Refining an antibody against a Cesiribacter sorting domain

The surface this antibody covers is a set of strands and their connecting loops, where leucines, valines, histidines and a tyrosine lie among charged side chains and exposed backbone. It belongs to a secretion system C-terminal sorting domain-containing protein from Cesiribacter andamanensis.

Target sequence: MSVFPNPADGELNIEIDETTLKVKDGLLAGFEIHLYNNSNELVYSKKEVRNKLTIPVKQLPNGIYHLHFLHPTGSQVRHVIIQH

Starting antibody Fv: VH: QVQLVQSGAEVKKPGASVKVSCKASGYTFDDYIISWVRQAPGQGIEWMGWIDPEEGFRNYAQKVQGRVTMTTDRSTSTAYMDLRSLRSDDTAVYYCARQLRFSFSSEYYDSFFDVWGQGTTVTVSS VL: DVVMTQSPLSLPVTLGQPASISCRSSQSLLDVDGDNLLNWFQQRPGQSPRRLIYKASNRASGVPDRFSGSGSGTDFTLKISRVEAEDVGFYYCMQNFDRNYTFGGGTKVEIK

Computed backbone of the complex, before any changes:
């Protein structure tokens, strides 16, 4: 999973390898993105099936955030800096 | 027996705080998120937020953001909801309810609010 | 926020007759997996709410088969095929599609 730019200002882009999104029989499964602030409060969530997603972050305060990718094949975490 | 048991009724003045407890039994506390909702007299139901006891993640309703803190004590299997700067329109019955922690299975939505506490009446009056 | 609108607000019914409650959301509740993230709850007088329906049409464990849910996207219906005396109380729809969960205003079911 690629997350950019980091630091982010207006938007955060997420790109996932399509092979990561395929389940055992080659079907694409949905995944969920959760964005938490440094106090572990959820500030954004979205369920998606496409390998690319854009998160609007312009209204989020500056700081360190935890981006969680949640999928049947496993989860990934990225630390993201939001700086305006 | 899966059970959520809440603390007793509270009477508060405007500007005070209230902390309601929700003790879980009969299941693995760390496997479930605890949500809090409230119901003003003669009114509908309003969701206030949830807390994940395993990771400490929180999700608060926008209407109470900044006035609420949700916590857990995993050693006693107890969730807490602390509401500050109380107003008369915070008078309500407060409920806890459980939901499965987010997982990779479709069962996350299948167990949503399957067990509720008995409710805690909070009265805010001068 | 997702606004949930229920109708009617009050539903007087005759015992043994069908009842129907409508719920409309301000946006689609259909997720990418094809599930409608809409729930129905019953609250009998003096009791905590009880879940009846999840994912728009699935009955929760222990719920009688006279209760059924239907609908997709923005329009949803709870039906009671034959109302019994124990069905008196309030009924609420609720969406868990958005991270800020919201309930409908409720429908009071009473025997006329």
């Amino acid at each position: 999973m690629s997350v950019f730019p980091n630091p982010a200002d207006g938007e955060l882009n997420i790109e996932i390898d399509e092979t990561t999104l395929k389940v055992k029989d080659g079907l694409l499964a949905g995944f969920e993105i959760h964005l938490y602030n440094n106090s572990n409060e959820l500030v954004y969530s979205k369920k998606e099936v496409r390998n690319k997603l854009t998160i609007p972050v312009k209204q989020l305060p500056n700081g360190i955030y935890h981006l969680h990718f949640l999928h049947p094949t496993g989860s990934q975490v990225r630390h993201v800096i939001i700086q305006h | 027996q899966v059970q959520l048991v809440q603390s007793g009724a509270e009477v508060k003045k405007p500007g005070a705080s209230v902390k309601v407890s929700c003790k879980a039994s009969g299941y693995t506390f760390d496997d479930y998120i605890i949500s809090w909702v409230r119901q003003a007299p003669g009114q509908g139901i309003e969701w206030m937020g949830w807390i994940d006891p395993e990771e400490g993640f929180r999700n608060y309703a926008q209407k109470v953001q900044g006035r609420v803190t949700m916590t857990t004590d995993r050693s006693t299997s107890t969730a807490y909801m602390d509401l500050r700067s109380l107003r008369s329109d915070d008078t309500a019955v407060y409920y806890c309810a459980r939901q499965l922690r987010f997982s990779f299975s479709s069962e996350y939505y299948d167990s949503f609010f399957d067990v509720w506490g008995q409710g805690t009446t909070v009265t805010v009056s001068s | 926020d997702v606004v949930m609108t229920q109708s009617p607000l009050s539903l007087p019914v005759t015992l043994g007759q069908p009842a129907s409650i409508s719920c409309r959301s301000s946006q689609s509740l259909l997720d990418v997996d094809g599930d409608n993230l809409l729930n129905w709850f019953q609250q009998r007088p003096g009791q905590s709410p009880r879940r009846l329906i999840y994912k728009a049409s699935n009955r929760a464990s222990g719920v009688p088969d006279r209760f059924s849910g239907s609908g997709s996207g923005t329009d949803f219906t709870l039906k009671i095929s034959r109302v019994e005396a124990e069905d008196v109380g309030f009924y609420y729809c609720m969406q868990n599609f958005d991270r800020n969960y919201t309930f409908g205003g409720g429908t009071k079911v009473e025997i006329k």

Heavy and light chain residues carry the prefixes H: and L:, while target residues have none. Numbering runs sequentially along each chain. All structures and binding outcomes here are computed, and none has been measured. Each round makes changes to the current lead, the best design so far.

Carrying H:F57P + H:F104L, the binder is predicted to bind far worse than the starting design. In that design, H:Phe57 in CDR-H2 rests against Tyr36, Asn40 and His68, and H:Phe104 in CDR-H3 covers Leu70, His71 and Pro72. The variant cannot be placed reliably on the target. Losing either ring could be responsible, as could proline's constraint on the backbone.

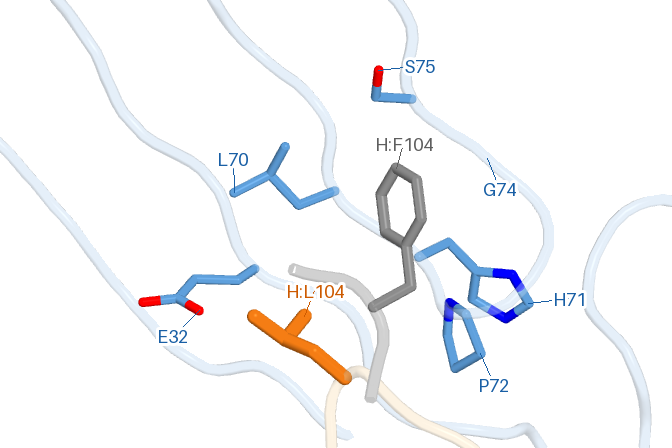
H:F104L near Leu70, His71 and Pro72, with the old side chain in gray, the new one in orange and target residues in blue. The close-ups each come from a single predicted structure, whose polar contacts are dashed; the description keeps to bonds found in a majority of the models.

Following H:F57I + H:F104Y, predicted binding again falls sharply, and no dependable binding mode emerges. Isoleucine is hydrophobic but lacks a flat ring, while tyrosine adds a hydroxyl that needs room and a partner. The shape of at least one phenylalanine seems to matter.

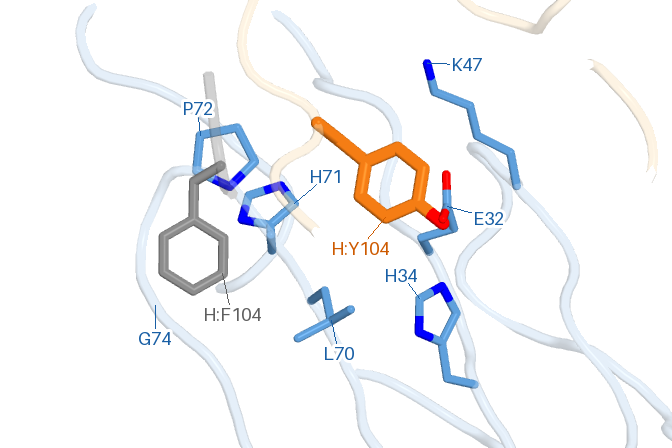
H:F104Y near Leu70, His71 and Pro72, with the variant laid onto the earlier pose.

H:R58W + L:V32T likely makes a much looser binder. H:Arg58 in CDR-H2 forms backbone-to-backbone hydrogen bonds with Asn40 and Leu42, and L:Val32 in CDR-L1 lies against Lys47, Glu48 and Val49. The variant's position is too uncertain to read contacts from, but a bulky indole or a hydroxyl in place of a packing methyl could each be disruptive.

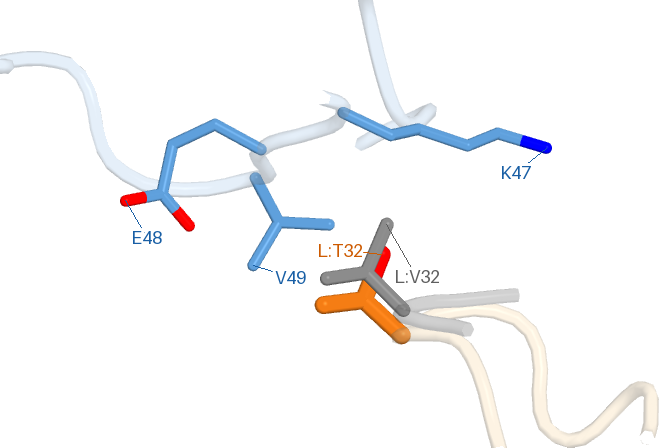
L:V32T beside Lys47, Glu48 and Val49, with the variant laid onto the earlier pose.

With H:R58N + H:N59T, the binder is heavily impaired in predicted binding and again has no convincing placement. H:Asn59 normally sits against Leu42, right beside the backbone pairing of H:Arg58. Changing both may unsettle that stretch, so the starting design stays.

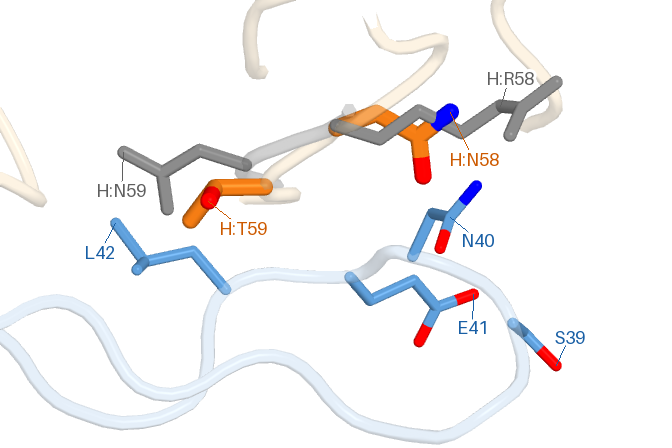
H:R58N + H:N59T beside Asn40, Glu41 and Leu42, with the variant laid onto the earlier pose.

Following H:I33Y + L:D33F, predicted binding is enhanced, and this becomes the current lead. H:33 in CDR-H1 has no stable target contact before or after. L:Asp33 gives up its salt bridge to Lys47, and the phenylalanine only grazes Pro72. Meanwhile H:Tyr109 gains a hydrogen bond to Lys47, and L:Val32 stops packing against Lys47 and Glu48. These contacts do not clearly explain the gain, but that salt bridge appears dispensable.

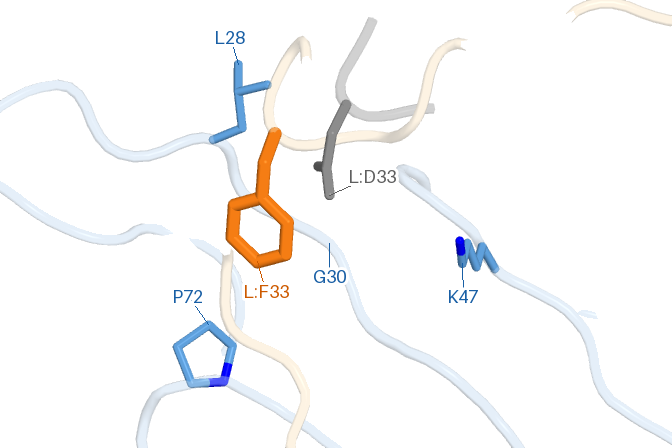
L:D33F near Gly30, Lys47 and Pro72.

H:Y32F + H:L100P likely makes a tighter binder than the current lead, and both changes are kept. Neither position, in CDR-H1 and CDR-H3 respectively, holds a contact with the target before or after. Proline restricts backbone motion and might help preshape its loop, though that is only a guess.

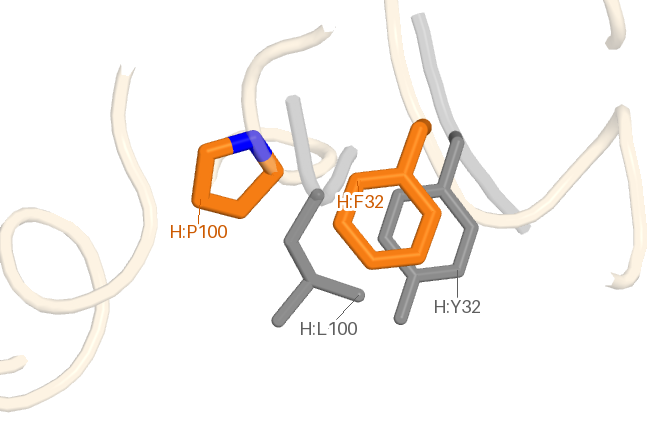
H:Y32F + H:L100P, with no target residue close enough to be drawn.

Carrying H:R58Q + L:F97L, the binder is expected to fall far behind the current lead. Glutamine preserves the backbone bonds to Asn40 and Leu42, and leucine, like L:Phe97 in CDR-L3, only brushes Lys47. However, L:Arg99 loses a hydrogen bond to the Val43 backbone. Backbone pairing at H:58 is apparently not enough, and arginine's positive charge may also help near the acidic Glu41.

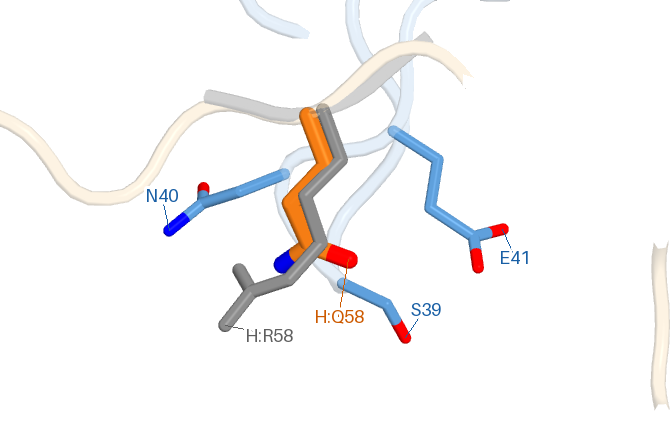
H:R58Q beside Ser39, Asn40 and Glu41.

Following H:G56D + L:R99G, modelled binding is greatly reduced. H:Asp56 makes a backbone hydrogen bond to Asn40, which glycine scarcely reached, and new bonds link H:Arg58 to the Ser39 backbone and the L:Phe97 backbone to Lys47. But L:Arg99 in CDR-L3 both packed against Leu42 and Val43 and hydrogen-bonded to their backbone, and glycine does neither. That loss plausibly outweighs the additions.

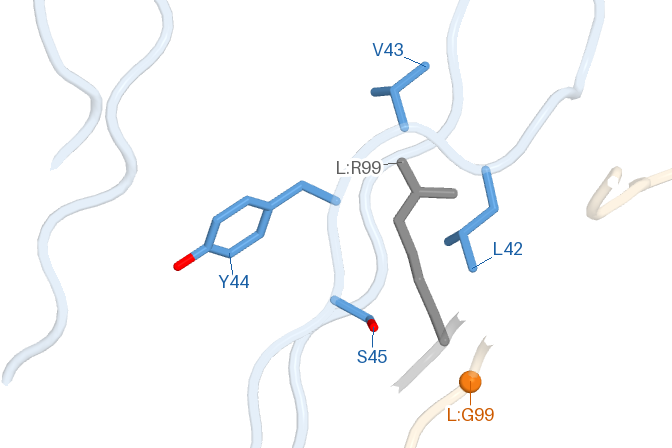
L:R99G beside Leu42, Val43, Tyr44 and Ser45.

H:G56A + L:D31T likely makes a far looser binder, with no trustworthy fit to the target. In the current lead, H:Gly56 and L:Asp31 make only glancing contact with Asn40 and Lys47 respectively, which explains little. CDR-H2 may need glycine's backbone freedom, or Lys47 may favor a negative charge nearby.

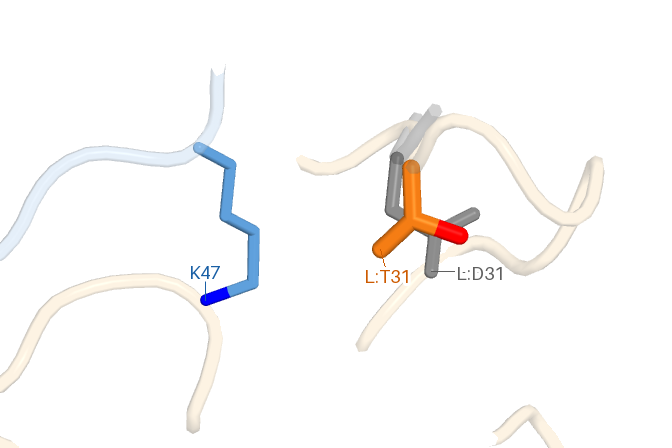
L:D31T near Lys47.

With H:F102Y + L:R99P, the binder is impaired in predicted binding. In CDR-H3, tyrosine keeps the phenylalanine's packing against Glu32, His34 and Leu70 and adds a hydrogen bond to Glu32. H:Phe104 also gains contact with Lys47, and L:Phe33 with Pro72. Proline, though, only skims Leu42 and Ser45 and lacks arginine's bonds to the target backbone. Once more, losing L:Arg99 is the likelier cause.

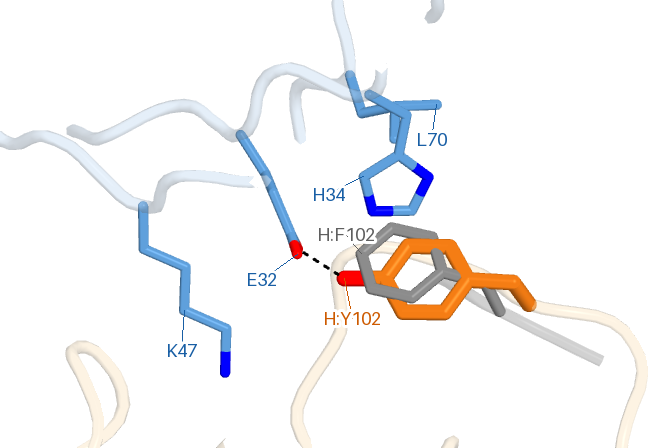
H:F102Y among Glu32, His34 and Leu70.

Following H:E55N + H:F104H, predicted binding is reduced. H:55 in CDR-H2 stays at the fringe of Asn40. Histidine keeps most of the contacts of H:Phe104, with Gly30, Phe31, Leu70, His71 and Pro72, and bonds to the Gly30 backbone, but loses Glu32. A smaller, more polar ring may suit this largely nonpolar patch less well.

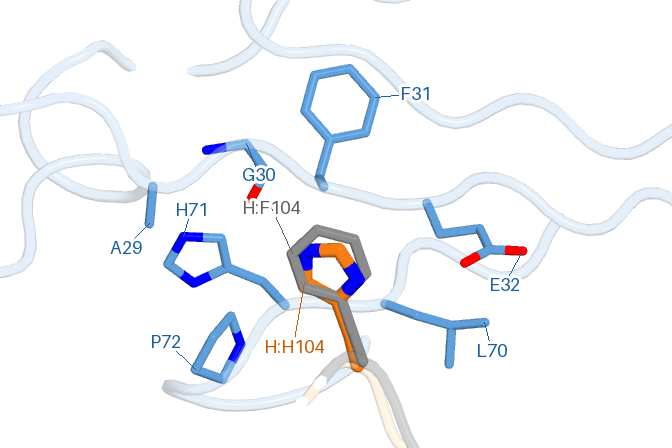
H:F104H among Gly30, Phe31, Leu70, His71 and Pro72.

H:E55F + L:F97D likely makes a much tighter binder, and it takes over as the current lead. Where glutamate hardly reached Asn40, H:Phe55 packs against His68 and Val77, while L:97 loses its faint contact with Lys47. The whole antibody shifts, bringing H:Trp50 onto His34 and Tyr36 and H:Phe57 onto His66. In exchange, H:Phe102 leaves His34, and H:Phe104 leaves Phe31 and Glu32. Broader aromatic cover of the strands is an appealing explanation, though the aspartate may contribute too.

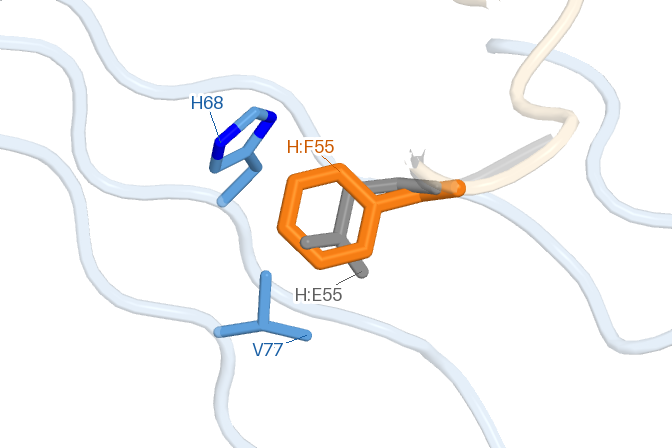
H:E55F against His68 and Val77, with the old binder laid onto the new pose.

Carrying H:S106E + L:L37E, the binder is essentially unchanged in predicted binding, so neither change is kept. H:106 in CDR-H3 stays clear of the target, while L:Glu37 in CDR-L1 turns leucine's marginal contact with Lys47 into a salt bridge. Exposed charge pairs often gain little, because both partners must shed water.

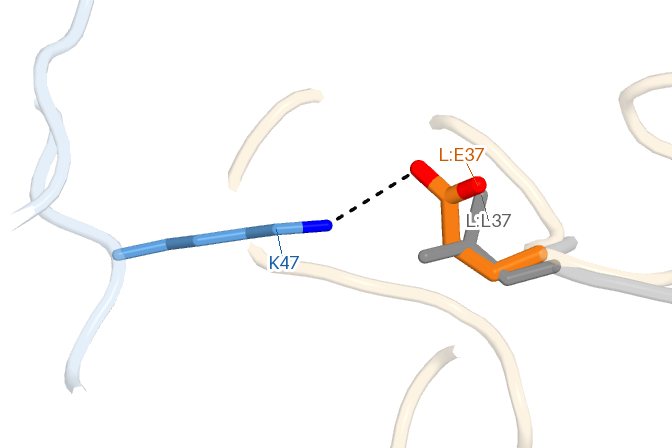
L:L37E beside Lys47.

Following H:S106E + H:Y109P, predicted binding is about the same. This time H:Glu106 leans on Pro72, which serine did not. H:Tyr109 has no lasting target contact in the current lead, and neither does proline. These CDR-H3 positions seem tolerant, but the current lead stands.

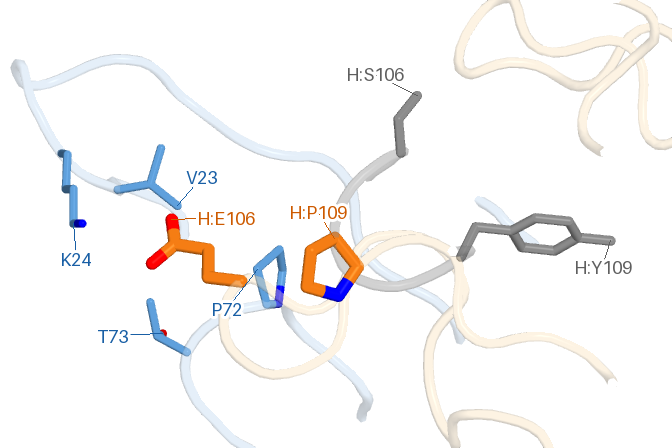
H:S106E + H:Y109P near Pro72 and Thr73, with the old binder laid onto the new pose.

H:Y33H + H:N59S likely makes a far looser binder. H:Tyr33 lightly touches His34, Tyr36 and Leu70 in the current lead, and histidine loses these contacts. Serine at H:59 still meets Leu42, H:Arg58 gains packing against Glu41, and L:Asp97 forms a salt bridge with Lys47. The contacts hardly account for so large a drop, but either original residue may support the surrounding loops.

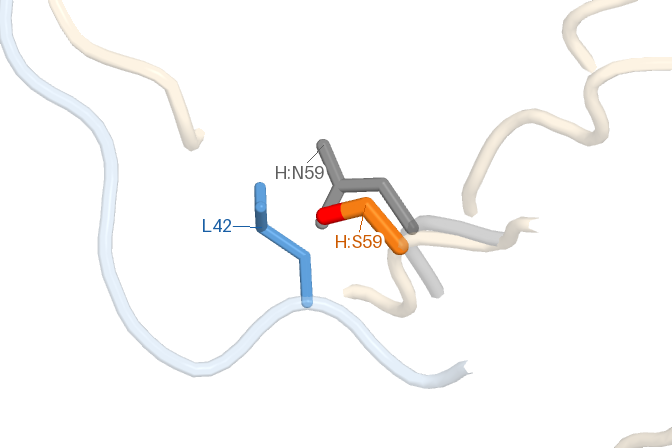
H:N59S beside Leu42.

With H:Y108F + L:V32I, the binder is predicted to match the current lead without displacing it. H:108 in CDR-H3 remains off the interface, isoleucine covers Lys47 and Val49 as valine did, and H:Phe104 regains Phe31. L:32 seems to accept a slightly larger hydrophobic side chain.

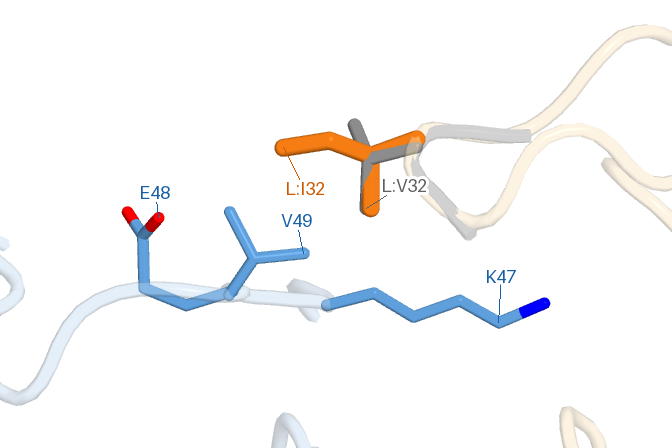
L:V32I beside Lys47, Glu48 and Val49.

Following H:Y33F + H:S105N, predicted binding is essentially unaltered, and the changes are not adopted. Phenylalanine keeps only tyrosine's light contact with His34. Asparagine in CDR-H3 just reaches Pro72, where serine had no stable contact, and H:Phe104 again picks up Phe31. The hydroxyl at H:33 looks dispensable.

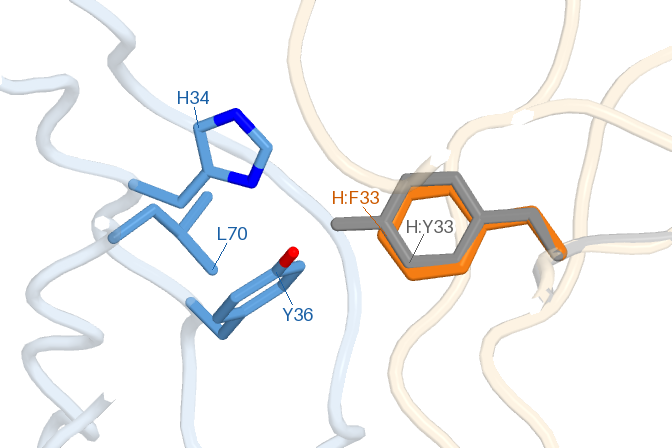
H:Y33F near His34, Tyr36 and Leu70.

The best design overall comes from round 12 and carries H:Y32F + H:I33Y + H:E55F + H:L100P + L:D33F + L:F97D. It is predicted to bind far better than the start, with a confidently modelled interface.

Final sequence: VH: QVQLVQSGAEVKKPGASVKVSCKASGYTFDDFYISWVRQAPGQGIEWMGWIDPEFGFRNYAQKVQGRVTMTTDRSTSTAYMDLRSLRSDDTAVYYCARQPRFSFSSEYYDSFFDVWGQGTTVTVSS VL: DVVMTQSPLSLPVTLGQPASISCRSSQSLLDVFGDNLLNWFQQRPGQSPRRLIYKASNRASGVPDRFSGSGSGTDFTLKISRVEAEDVGFYYCMQNDDRNYTFGGGTKVEIK

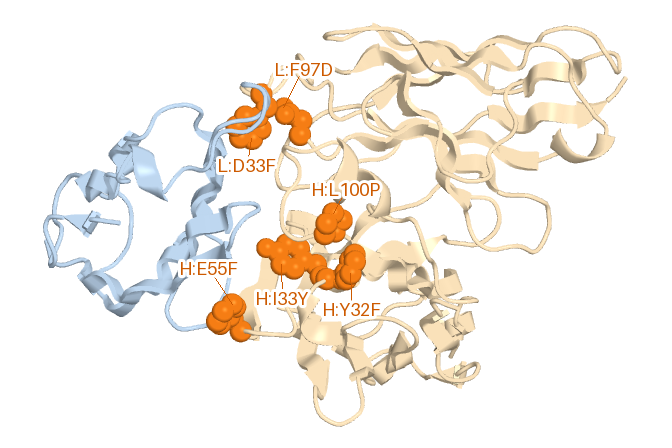
The final complex, with the target in pale blue, the binder in pale orange and side chains that differ from the start as orange spheres.

The predictions favor a binder that lays aromatic rings across this target's strands. H:Trp50 covers His34 and Tyr36, H:Phe55 and H:Phe57 share His68 and Val77, and H:Phe57 also reaches Tyr36, Asn40 and His66. H:Phe102 and H:Phe104 meet Pro72, with H:Phe102 and H:Arg101 against Leu70.

Along Ser39 to Val43, the models favor hydrogen bonds to the target backbone, supplied by H:Arg58 and L:Arg99. H:Asn59 packs against Leu42, and the framework residues H:Tyr60 and H:Gln65 attend to Glu41. Around Lys47 and Val49, the favored arrangement is hydrophobic cover from L:Val32 and L:Phe33, with a salt bridge from L:Asp31 to Lys47.

Because changes came in pairs, individual blame is uncertain. Still, the predictions argue against replacing either H:Arg58 or L:Arg99, disturbing H:Gly56 or H:Asn59, or giving up phenylalanine at H:57 or H:104. They also give little reason to add salt bridges to Lys47 or isolated hydrogen bonds, especially at the expense of existing packing.